User: The target is a prolyl 4-hydroxylase alpha subunit domain-containing protein from Smittium.

Target sequence: MEEYDGEWPVLNFYGDKSADAVSKSPVLCELAPNQIYTIDNFLTDKQCKDFIKIIETEINRDPEKAQIVPSKKPGYAFRNNYRISYNSTGLASELWHQTGLKKIVSENIKIVGKDPIGLHENIRLYKYSPGQKFGKHYDDHLFNYQGKRTEYTLLIYLNDLEDYISETGTEEATSYPSNPASNKQEKAKNKDLIKKNRSKPSASTPVSSKKSGCGGETVFYSSKPFYQLSVKPKGGMLLLHKHGADCLIHEGRKVAQGIKYVLRSDVLYE

Starting nanobody, numbered sequentially along the chain: QVQLQESGGGLVQAGGSLRLSCAASGSTVEKYLTGWYRQAPGKQREFVAISYSVATIYAGSVKGRFTISRDNAKNTVYLQMNSLEPEDTAVYYCNVRIGSTHYWGQGTQVTVSA

Here is the predicted structure of the unmutated complex.
């Protein structure tokens, strides 16, 4: 796993002398108990833009390598977004210690017999262009270099999709020439890992014309209790969701307009 | 003191639509989990739709038919109810959740006739 050879954005307020360097007071919202939590305004607009610059720079070094090729194997969810992956214990430590995240998670997100101990060192950076998605799936536990296990997925949305729409409405800035391998992958039979939740088709009867957003929501599906929970990407917002045996089925809905940028790590417990 | 005032209920034929409104004072709908619950005669109160920031939660029985929305400038939350069914007949309550405490409006009756 490669290490990032540049500099990560500065995450503490002492290094940021802008007028908005007033004390951060991250507020945790429990959307679903023991399942789904958010923190609004976890990163500043400047920090988000600095991460986006890294994503664009690193993808453009080799865009074909950065794009995920959808799996042909049965049981794998469709996925075709861009992904850049680096090991950084430094960034993982900064995100955990310099943002108030450690205190919030330790006090509010408890697992019987375990304590949160930090973030996974593998920093994943995602870009979703129009048409890209991540189909319904579950997230499994990961293990860090010390053999410690993750219990929560951590996502940070780096932008509002609305801010990345082309002015002409017809421009697809991330449109790529046809890739023969990519075309082959799109013709492959893909099966969702979530077969037992196919109780009804996605076809909906007459939904009156509604204003479509940009897409790209993270949507969770619960059967007991029966609900659906949708989170629209919002720049600087952190999302935590349980994974492993208790993971809800979820997806990243297709981006219809704009671009979605996401940072991912995971919360370790022991 | 949080105060919630519902409006927009009434009698409607099956297949019809209604829009409920909840005006809040003493707290902001933007800051907290805010939404709608309903209670049919002889049944327990159940959640219908909840909104917080950019997140929405729908009970499975209303997903696709009901839409929650907010106007933060008017400190108001809305429930657009389409394709109404007789089973949707209930008193609908606005709710704001602050910590573990729920604040309720007085309710507005929705009656869906066959």
């Amino acid at each position: 796993m490669e290490e990032y050879d540049g500099e990560w954005p500065v995450l503490n307020f002492y290094g940021d002398k802008s007028a908005d360097a007033v004390s951060k007071s991250p507020v945790l919202c429990e959307l679903a108990p023991n399942q789904i939590y958010t923190i609004d305004n976890f990163l500043t607009d400047k920090q988000c833009k600095d991460f986006i610059k890294i994503i664009e720079t690193e993808i453009n070094r080799d865009p074909e390598k950065a794009q995920i090729v959808p799996s042909k194997k049965p049981g794998y969810a469709f996925r075709n977004n861009y992904r850049i992956s680096y090991n950084s214990t430094g960034l993982a430590s900064e995100l955990w210690h310099q943002t108030g995240l450690k205190k919030i998670v330790s006090e509010n997100i408890k697992i019987v017999g375990k304590d949160p101990i930090g973030l996974h060192e593998n920093i994943r950076l995602y870009k979703y262009s129009p048409g890209q998605k991540f189909g319904k799936h579950y997230d499994d536990h990961l293990f860090n270099y010390q053999g410690k296990r993750t219990e929560y997925t951590l996502l940070i949305y780096l932008n509002d999709l609305e801010d990345y729409i082309s002015e002409t409405g017809t421009e697809e800035a991330t449109s790529y020439p046809s890739n023969p391998a990519s075309n082959k992958q799109e013709k492959a039979k893909n099966k969702d890992l979530i077969k037992k939740n196919r109780s009804k088709p996605s076809a909906s009867t007459p939904v009156s014309s509604k204003k479509s957003g940009c897409g790209g929501e993270t949507v969770f599906y619960s059967s007991k209790p029966f609900y659906q929970l949708s989170v629209k990407p919002k720049g600087g917002m952190l999302l935590l969701h349980k994974h492993g045996a208790d993971c809800l089925i979820h997806e990243g809905r297709k981006v219809a307009q704009g671009i979605k940028y996401v940072l991912r790590s995971d919360v370790l417990y022991e | 003191q949080v105060q919630l005032q519902e409006s927009g209920g009434g009698l409607v034929q099956a297949g019809g639509s209604l829009r409920l409104s909840c005006a809040a004072s003493g707290s902001t709908v933007e800051k907290y989990l805010t939404g709608w619950y309903r209670q049919a005669p002889g049944k327990q109160r159940e959640f219908v739709a909840i909104s917080y920031s950019v997140a929405t939660i729908y009970a499975g029985s209303v997903k696709g038919r009901f839409t929650i929305s907010r106007d933060n400038a008017k400190n108001t939350v809305y429930l657009q109810m389409n394709s109404l069914e007789p089973e949707d007949t209930a008193v609908y309550y606005c709710n704001v959740r602050i910590g573990s405490t729920h604040y309720w409006g007085q309710g507005t009756q929705v009656t869906v006739s066959a």

Expert: All structures and binding effects here are predictions from modelled interfaces, not measurements.

User: Can the nanobody's V54L mutant out-bind the starting design?

Expert: No, it is predicted to fall far short. Val54 in CDR2 forms a backbone hydrogen bond with target Lys232 and rests against target Lys232, Lys234 and Met237. With leucine, no reliable binding arrangement emerges, perhaps because the longer side chain crowds this spot.

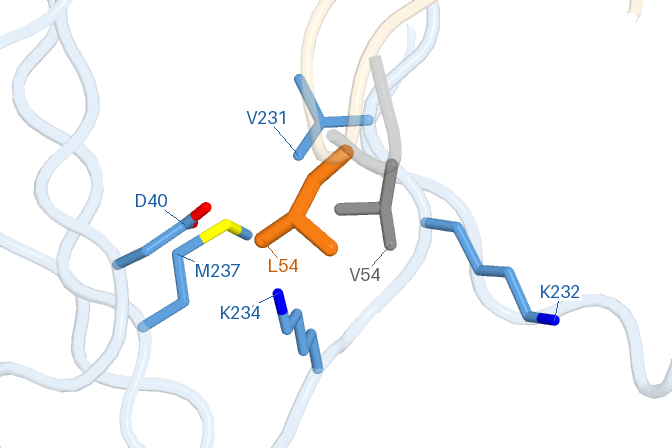
V54L is overlaid on the earlier pose, with the old side chain gray, the new one orange and target residues, including Lys232, Lys234 and Met237, blue. Dashes in these pictures mark polar contacts in a single prediction; the text goes by what most predictions agree on, which may be fewer bonds.

User: Can V54Q be regarded as beneficial for engaging the target?

Expert: No, it is predicted to be detrimental. Glutamine keeps the backbone bond and all three packing partners, so the contacts do not explain the drop. Like leucine, it may be too long.

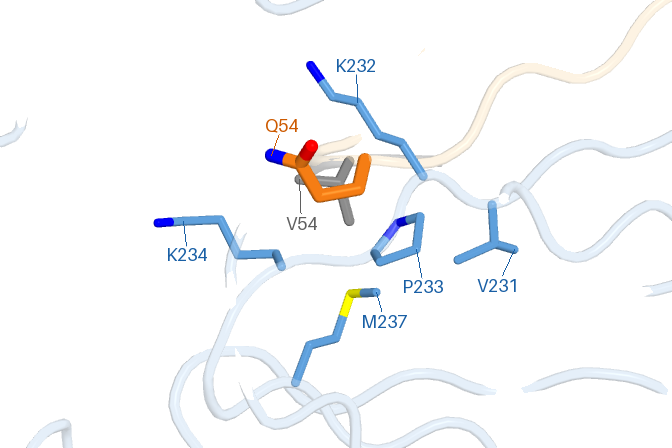
V54Q is shown with target Lys232, Lys234 and Met237.

User: Describe the effect of Y52H on predicted affinity.

Expert: Predicted affinity holds about steady, and the starting design remains the running best. Tyr52 in CDR2 lies against target Cys29 and Leu31, while histidine reaches only Cys29. A smaller polar ring seems an adequate substitute.

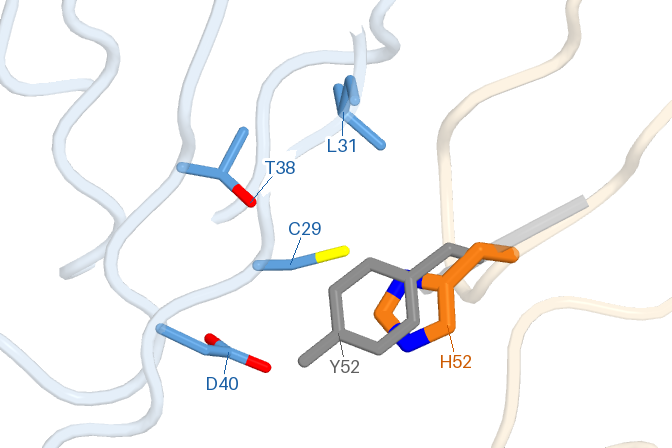
Y52H is shown with target Cys29, Leu31, Thr38 and Asp40.

User: Is the interaction likely to be reinforced by L33T?

Expert: No, it is predicted to be badly undermined. Leu33 in CDR1 sits against target Cys29, and the threonine mutant cannot be placed with confidence. A shorter, more polar side chain probably covers that nonpolar spot poorly.

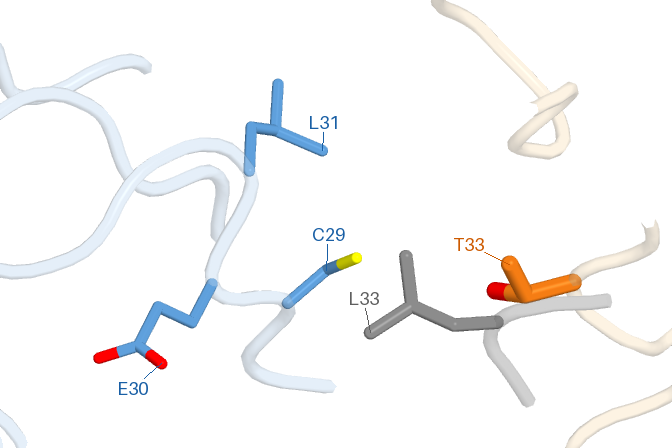
L33T is shown with target Cys29, Glu30 and Leu31.

User: Is the nanobody a worse binder after S53R than the running best?

Expert: Yes, it is predicted to bind far worse. Ser53 in CDR2 hydrogen-bonds to target Asp40 and Lys234, whereas arginine yields no convincing complex. It could in principle pair with the aspartate, but its bulk and the nearby positive lysine may prevent that.

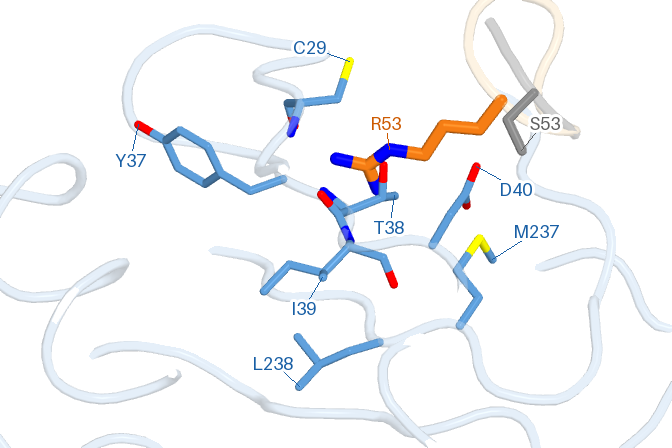
S53R is overlaid on the earlier pose near target Thr38, Asp40 and Met237.

User: Can the Y58S mutant out-bind the running best?

Expert: No, it falls short in the predictions. This CDR2 position keeps its backbone bond to target Gln228, but three contacts disappear elsewhere: binder Leu33 with target Cys29, binder Tyr52 with target Leu31, and binder Ser53 with target Asp40. A larger side chain here may help hold the binding surface in shape.

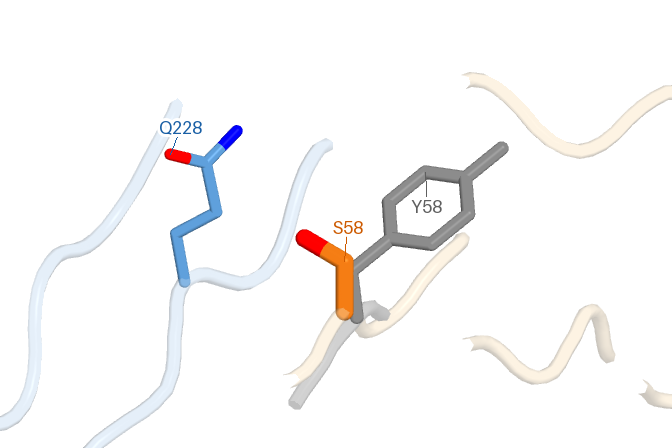
Y58S is shown with target Gln228.

User: Can L33P be regarded as beneficial for binding?

Expert: No, it is predicted to be highly detrimental. Leucine's contact with target Cys29 goes, proline makes no consistent contact of its own, and binder Ser53 loses its bond to target Asp40. Proline restricts the backbone and lacks an amide hydrogen, so it may distort the surrounding structure.

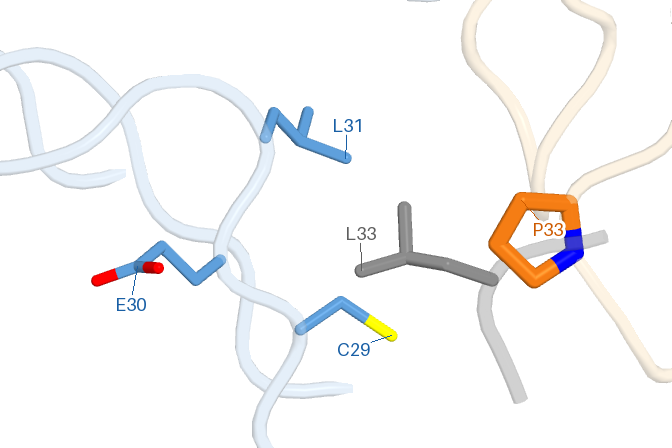
L33P is shown with target Cys29, Glu30 and Leu31.

User: What happens to predicted affinity with A59R?

Expert: Predicted affinity rises, and this mutant becomes the running best. Ala59 in CDR2 only grazes target Phe226, while arginine brushes both Phe226 and Tyr227. Arginine can interact favorably with aromatic rings, although such light contacts leave that explanation tentative.

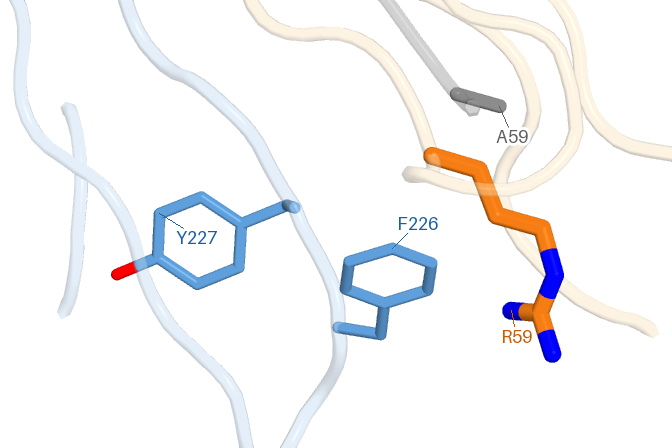
A59R is shown with target Phe226 and Tyr227.

User: With A59R carried forward, is Y52L likely to reinforce the interaction?

Expert: No, it is expected to undermine it severely. Tyrosine lies against target Cys29 and Leu31, but leucine gives no dependable pose. Since histidine is tolerated, ring shape or polarity may matter more than hydrophobicity alone.

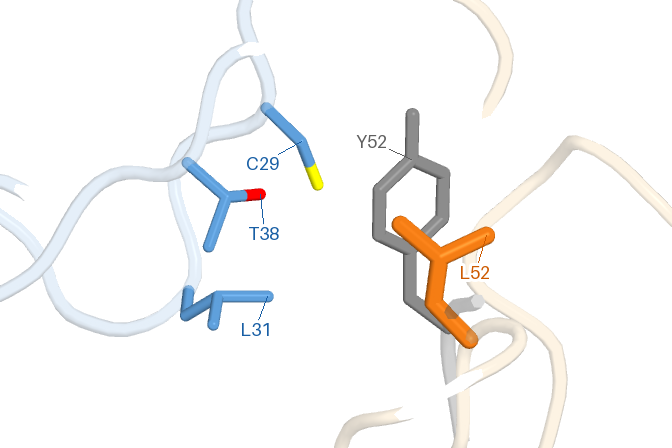
Y52L is shown with target Cys29, Leu31 and Thr38.

User: Does V54S make a worse binder than the running best?

Expert: No, it is predicted to bind better, and the change joins A59R in the running best. Serine gives up some of valine's packing, notably with target Met237. However, it keeps the contact and backbone bond with target Lys232 and adds another hydrogen bond to that residue's backbone. A small hydroxyl side chain apparently suits a spot where leucine and glutamine seem too long.

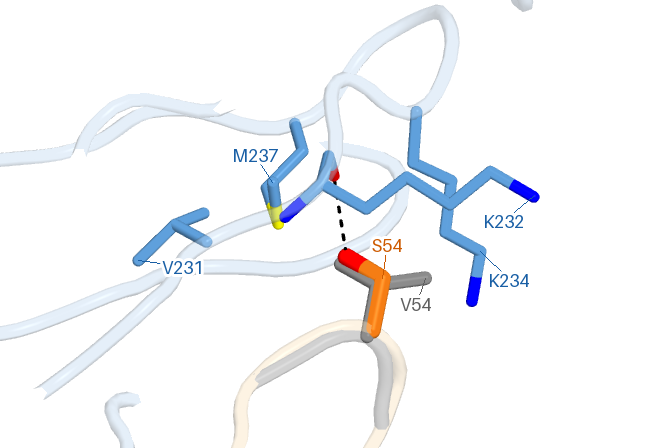
V54S is shown with target Lys232, Lys234 and Met237.

User: Can the I57E mutant out-bind this running best?

Expert: No, its predicted binding falls far short. Ile57 in CDR2 nestles against target Leu31, Tyr227 and Leu229, and glutamate leaves the nanobody without a credible placement. Burying a charge in this hydrophobic patch is probably costly.

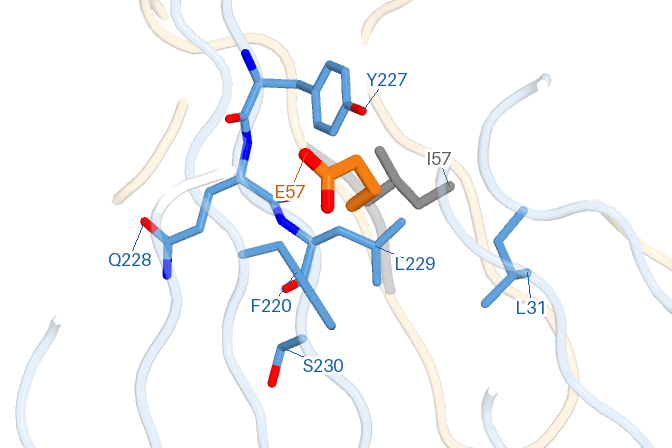
I57E is overlaid on the earlier pose near target Leu31, Tyr227 and Leu229.

User: With V54S now present, can Y52L be regarded as beneficial?

Expert: No, it is again predicted to be highly detrimental. Leucine touches target Cys29 but loses Leu31, and binder Ser53 loses its bond to target Asp40. Binder Ser54 gains contact with target Met237 while giving up its packing and extra hydrogen bond with target Lys232. This suggests that Tyr52 helps position its CDR2 neighbors.

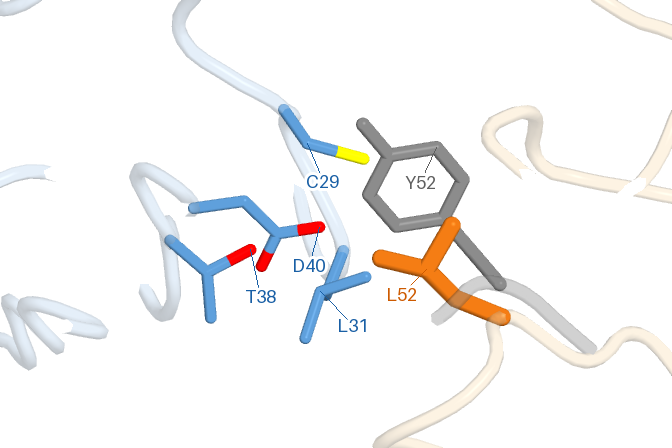
Y52L is shown with target Cys29, Leu31, Thr38 and Asp40.

User: Describe how predicted affinity responds to L33F.

Expert: Predicted affinity falls sharply. Where leucine meets target Cys29, phenylalanine produces no trustworthy complex. Taken with threonine and proline, this suggests that leucine's size and shape matter as well as its nonpolar character.

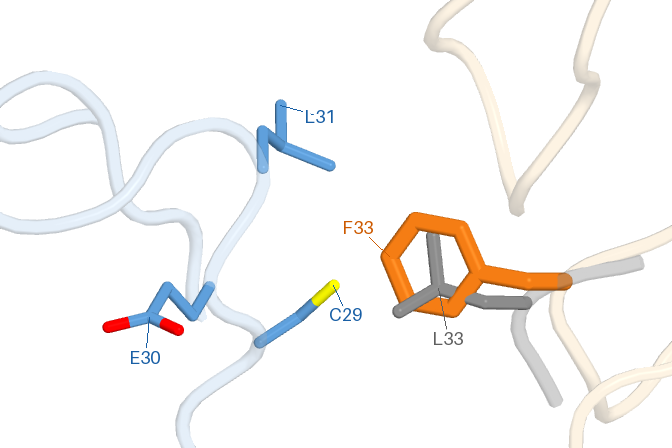
L33F is shown with target Cys29, Glu30 and Leu31.

User: Is the interaction likely to be reinforced by I57W?

Expert: No, it is predicted to be greatly undermined. Isoleucine fits against target Leu31, Tyr227 and Leu229, whereas the tryptophan mutant finds no well-defined binding mode. Its double ring is largely hydrophobic but probably too big for the patch.

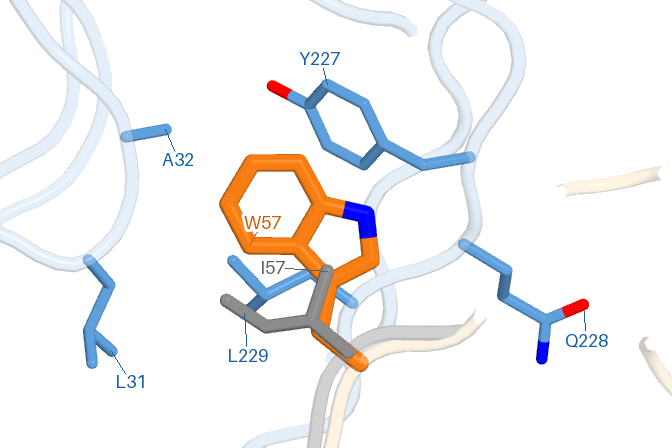
I57W is overlaid on the earlier pose near target Leu31, Tyr227 and Leu229.

User: Is the nanobody a worse binder after R59D?

Expert: Yes, it is predicted to bind worse, so arginine stays. Aspartate still skims target Phe226 but no longer reaches Tyr227. Its shorter reach or negative charge may be responsible, though these faint contacts cannot settle the matter.

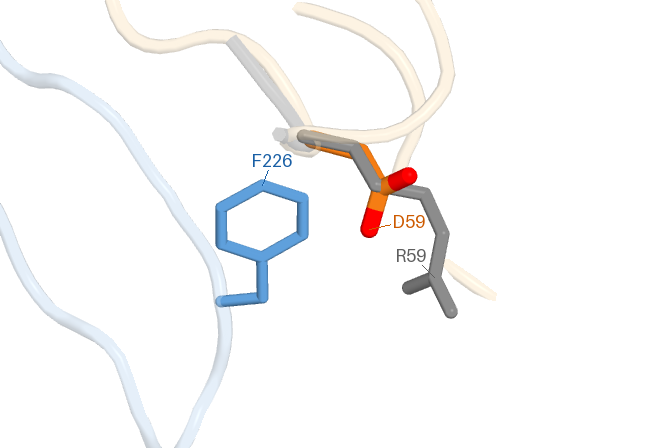
R59D is shown with target Phe226.

User: Can the Y58L mutant out-bind the running best?

Expert: Yes, it can in the predictions, and the change is kept. The backbone bond to target Gln228 persists and no new contact explains the gain. Given the decline with serine, leucine may supply useful nonpolar bulk in a better-fitting shape than tyrosine.

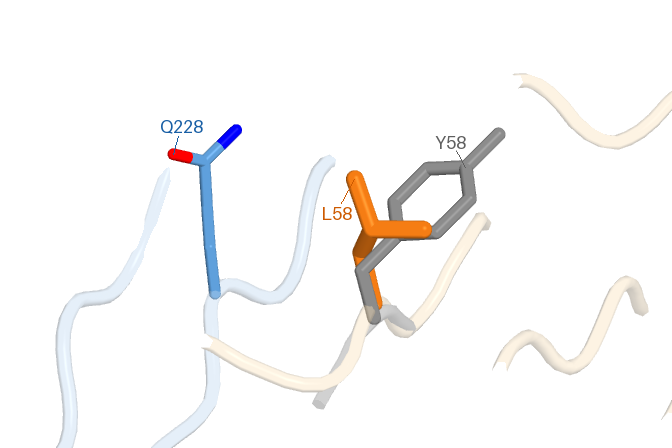
Y58L is shown with target Gln228.

User: Can Y52F be regarded as beneficial for engaging the target?

Expert: No, it is predicted to be strongly detrimental. Phenylalanine still lies against target Cys29 and Leu31, so the contacts do not account for the loss. Only the hydroxyl is removed, and histidine's tolerance in the starting design hints that this position needs a ring with a polar group.

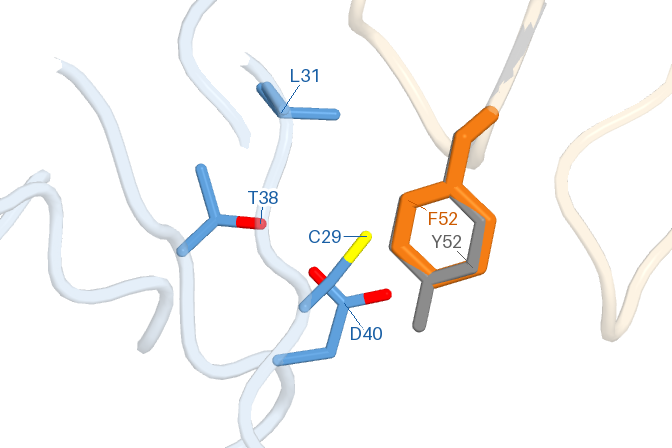
Y52F is shown with target Cys29, Leu31, Thr38 and Asp40.

User: Which design is best overall, and what does this target want from a binder?

Expert: The best design combines V54S, Y58L and A59R. It is predicted to bind far better than the starting nanobody, with a confidently modelled interface.

Final sequence: QVQLQESGGGLVQAGGSLRLSCAASGSTVEKYLTGWYRQAPGKQREFVAISYSSATILRGSVKGRFTISRDNAKNTVYLQMNSLEPEDTAVYYCNVRIGSTHYWGQGTQVTVSA

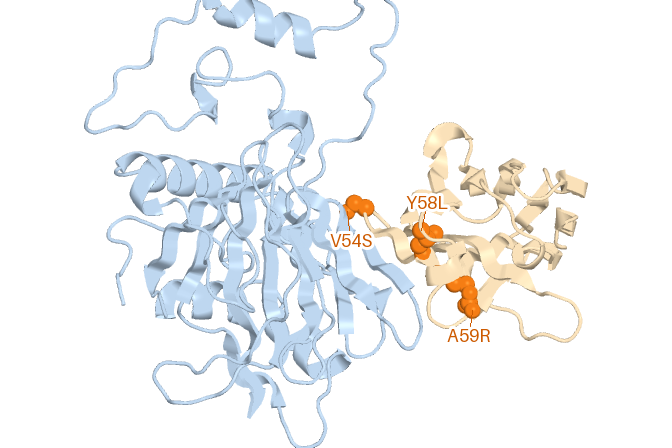
The final complex shows the target in pale blue and the binder in pale orange, with the V54S, Y58L and A59R side chains as orange spheres.

The predictions favor a CDR2 that runs along a target strand, backbone to backbone. Binder Ser54, Thr56, Leu58 and the adjoining framework residue Gly60 bond to target Lys232, Ser230, Gln228 and Phe226, respectively. Beside this pairing, binder Leu33, Tyr52, Ala55 and Ile57 cover a mostly nonpolar surface formed by target Cys29, Leu31, Tyr227 and Leu229. Binder Ser53 adds hydrogen bonds to target Asp40 and Lys234, and binder Lys63 adds one to target Gln228.

Among the binder side chains tried, the predictions favor serine at 53 and 54, medium-sized aliphatic residues at 33, 57 and 58, a polar ring at 52, and arginine at 59. They argue against longer side chains at 53 and 54, charge or great bulk at 57, leucine or phenylalanine at 52, serine at 58, aspartate at 59, and threonine, proline or phenylalanine at 33.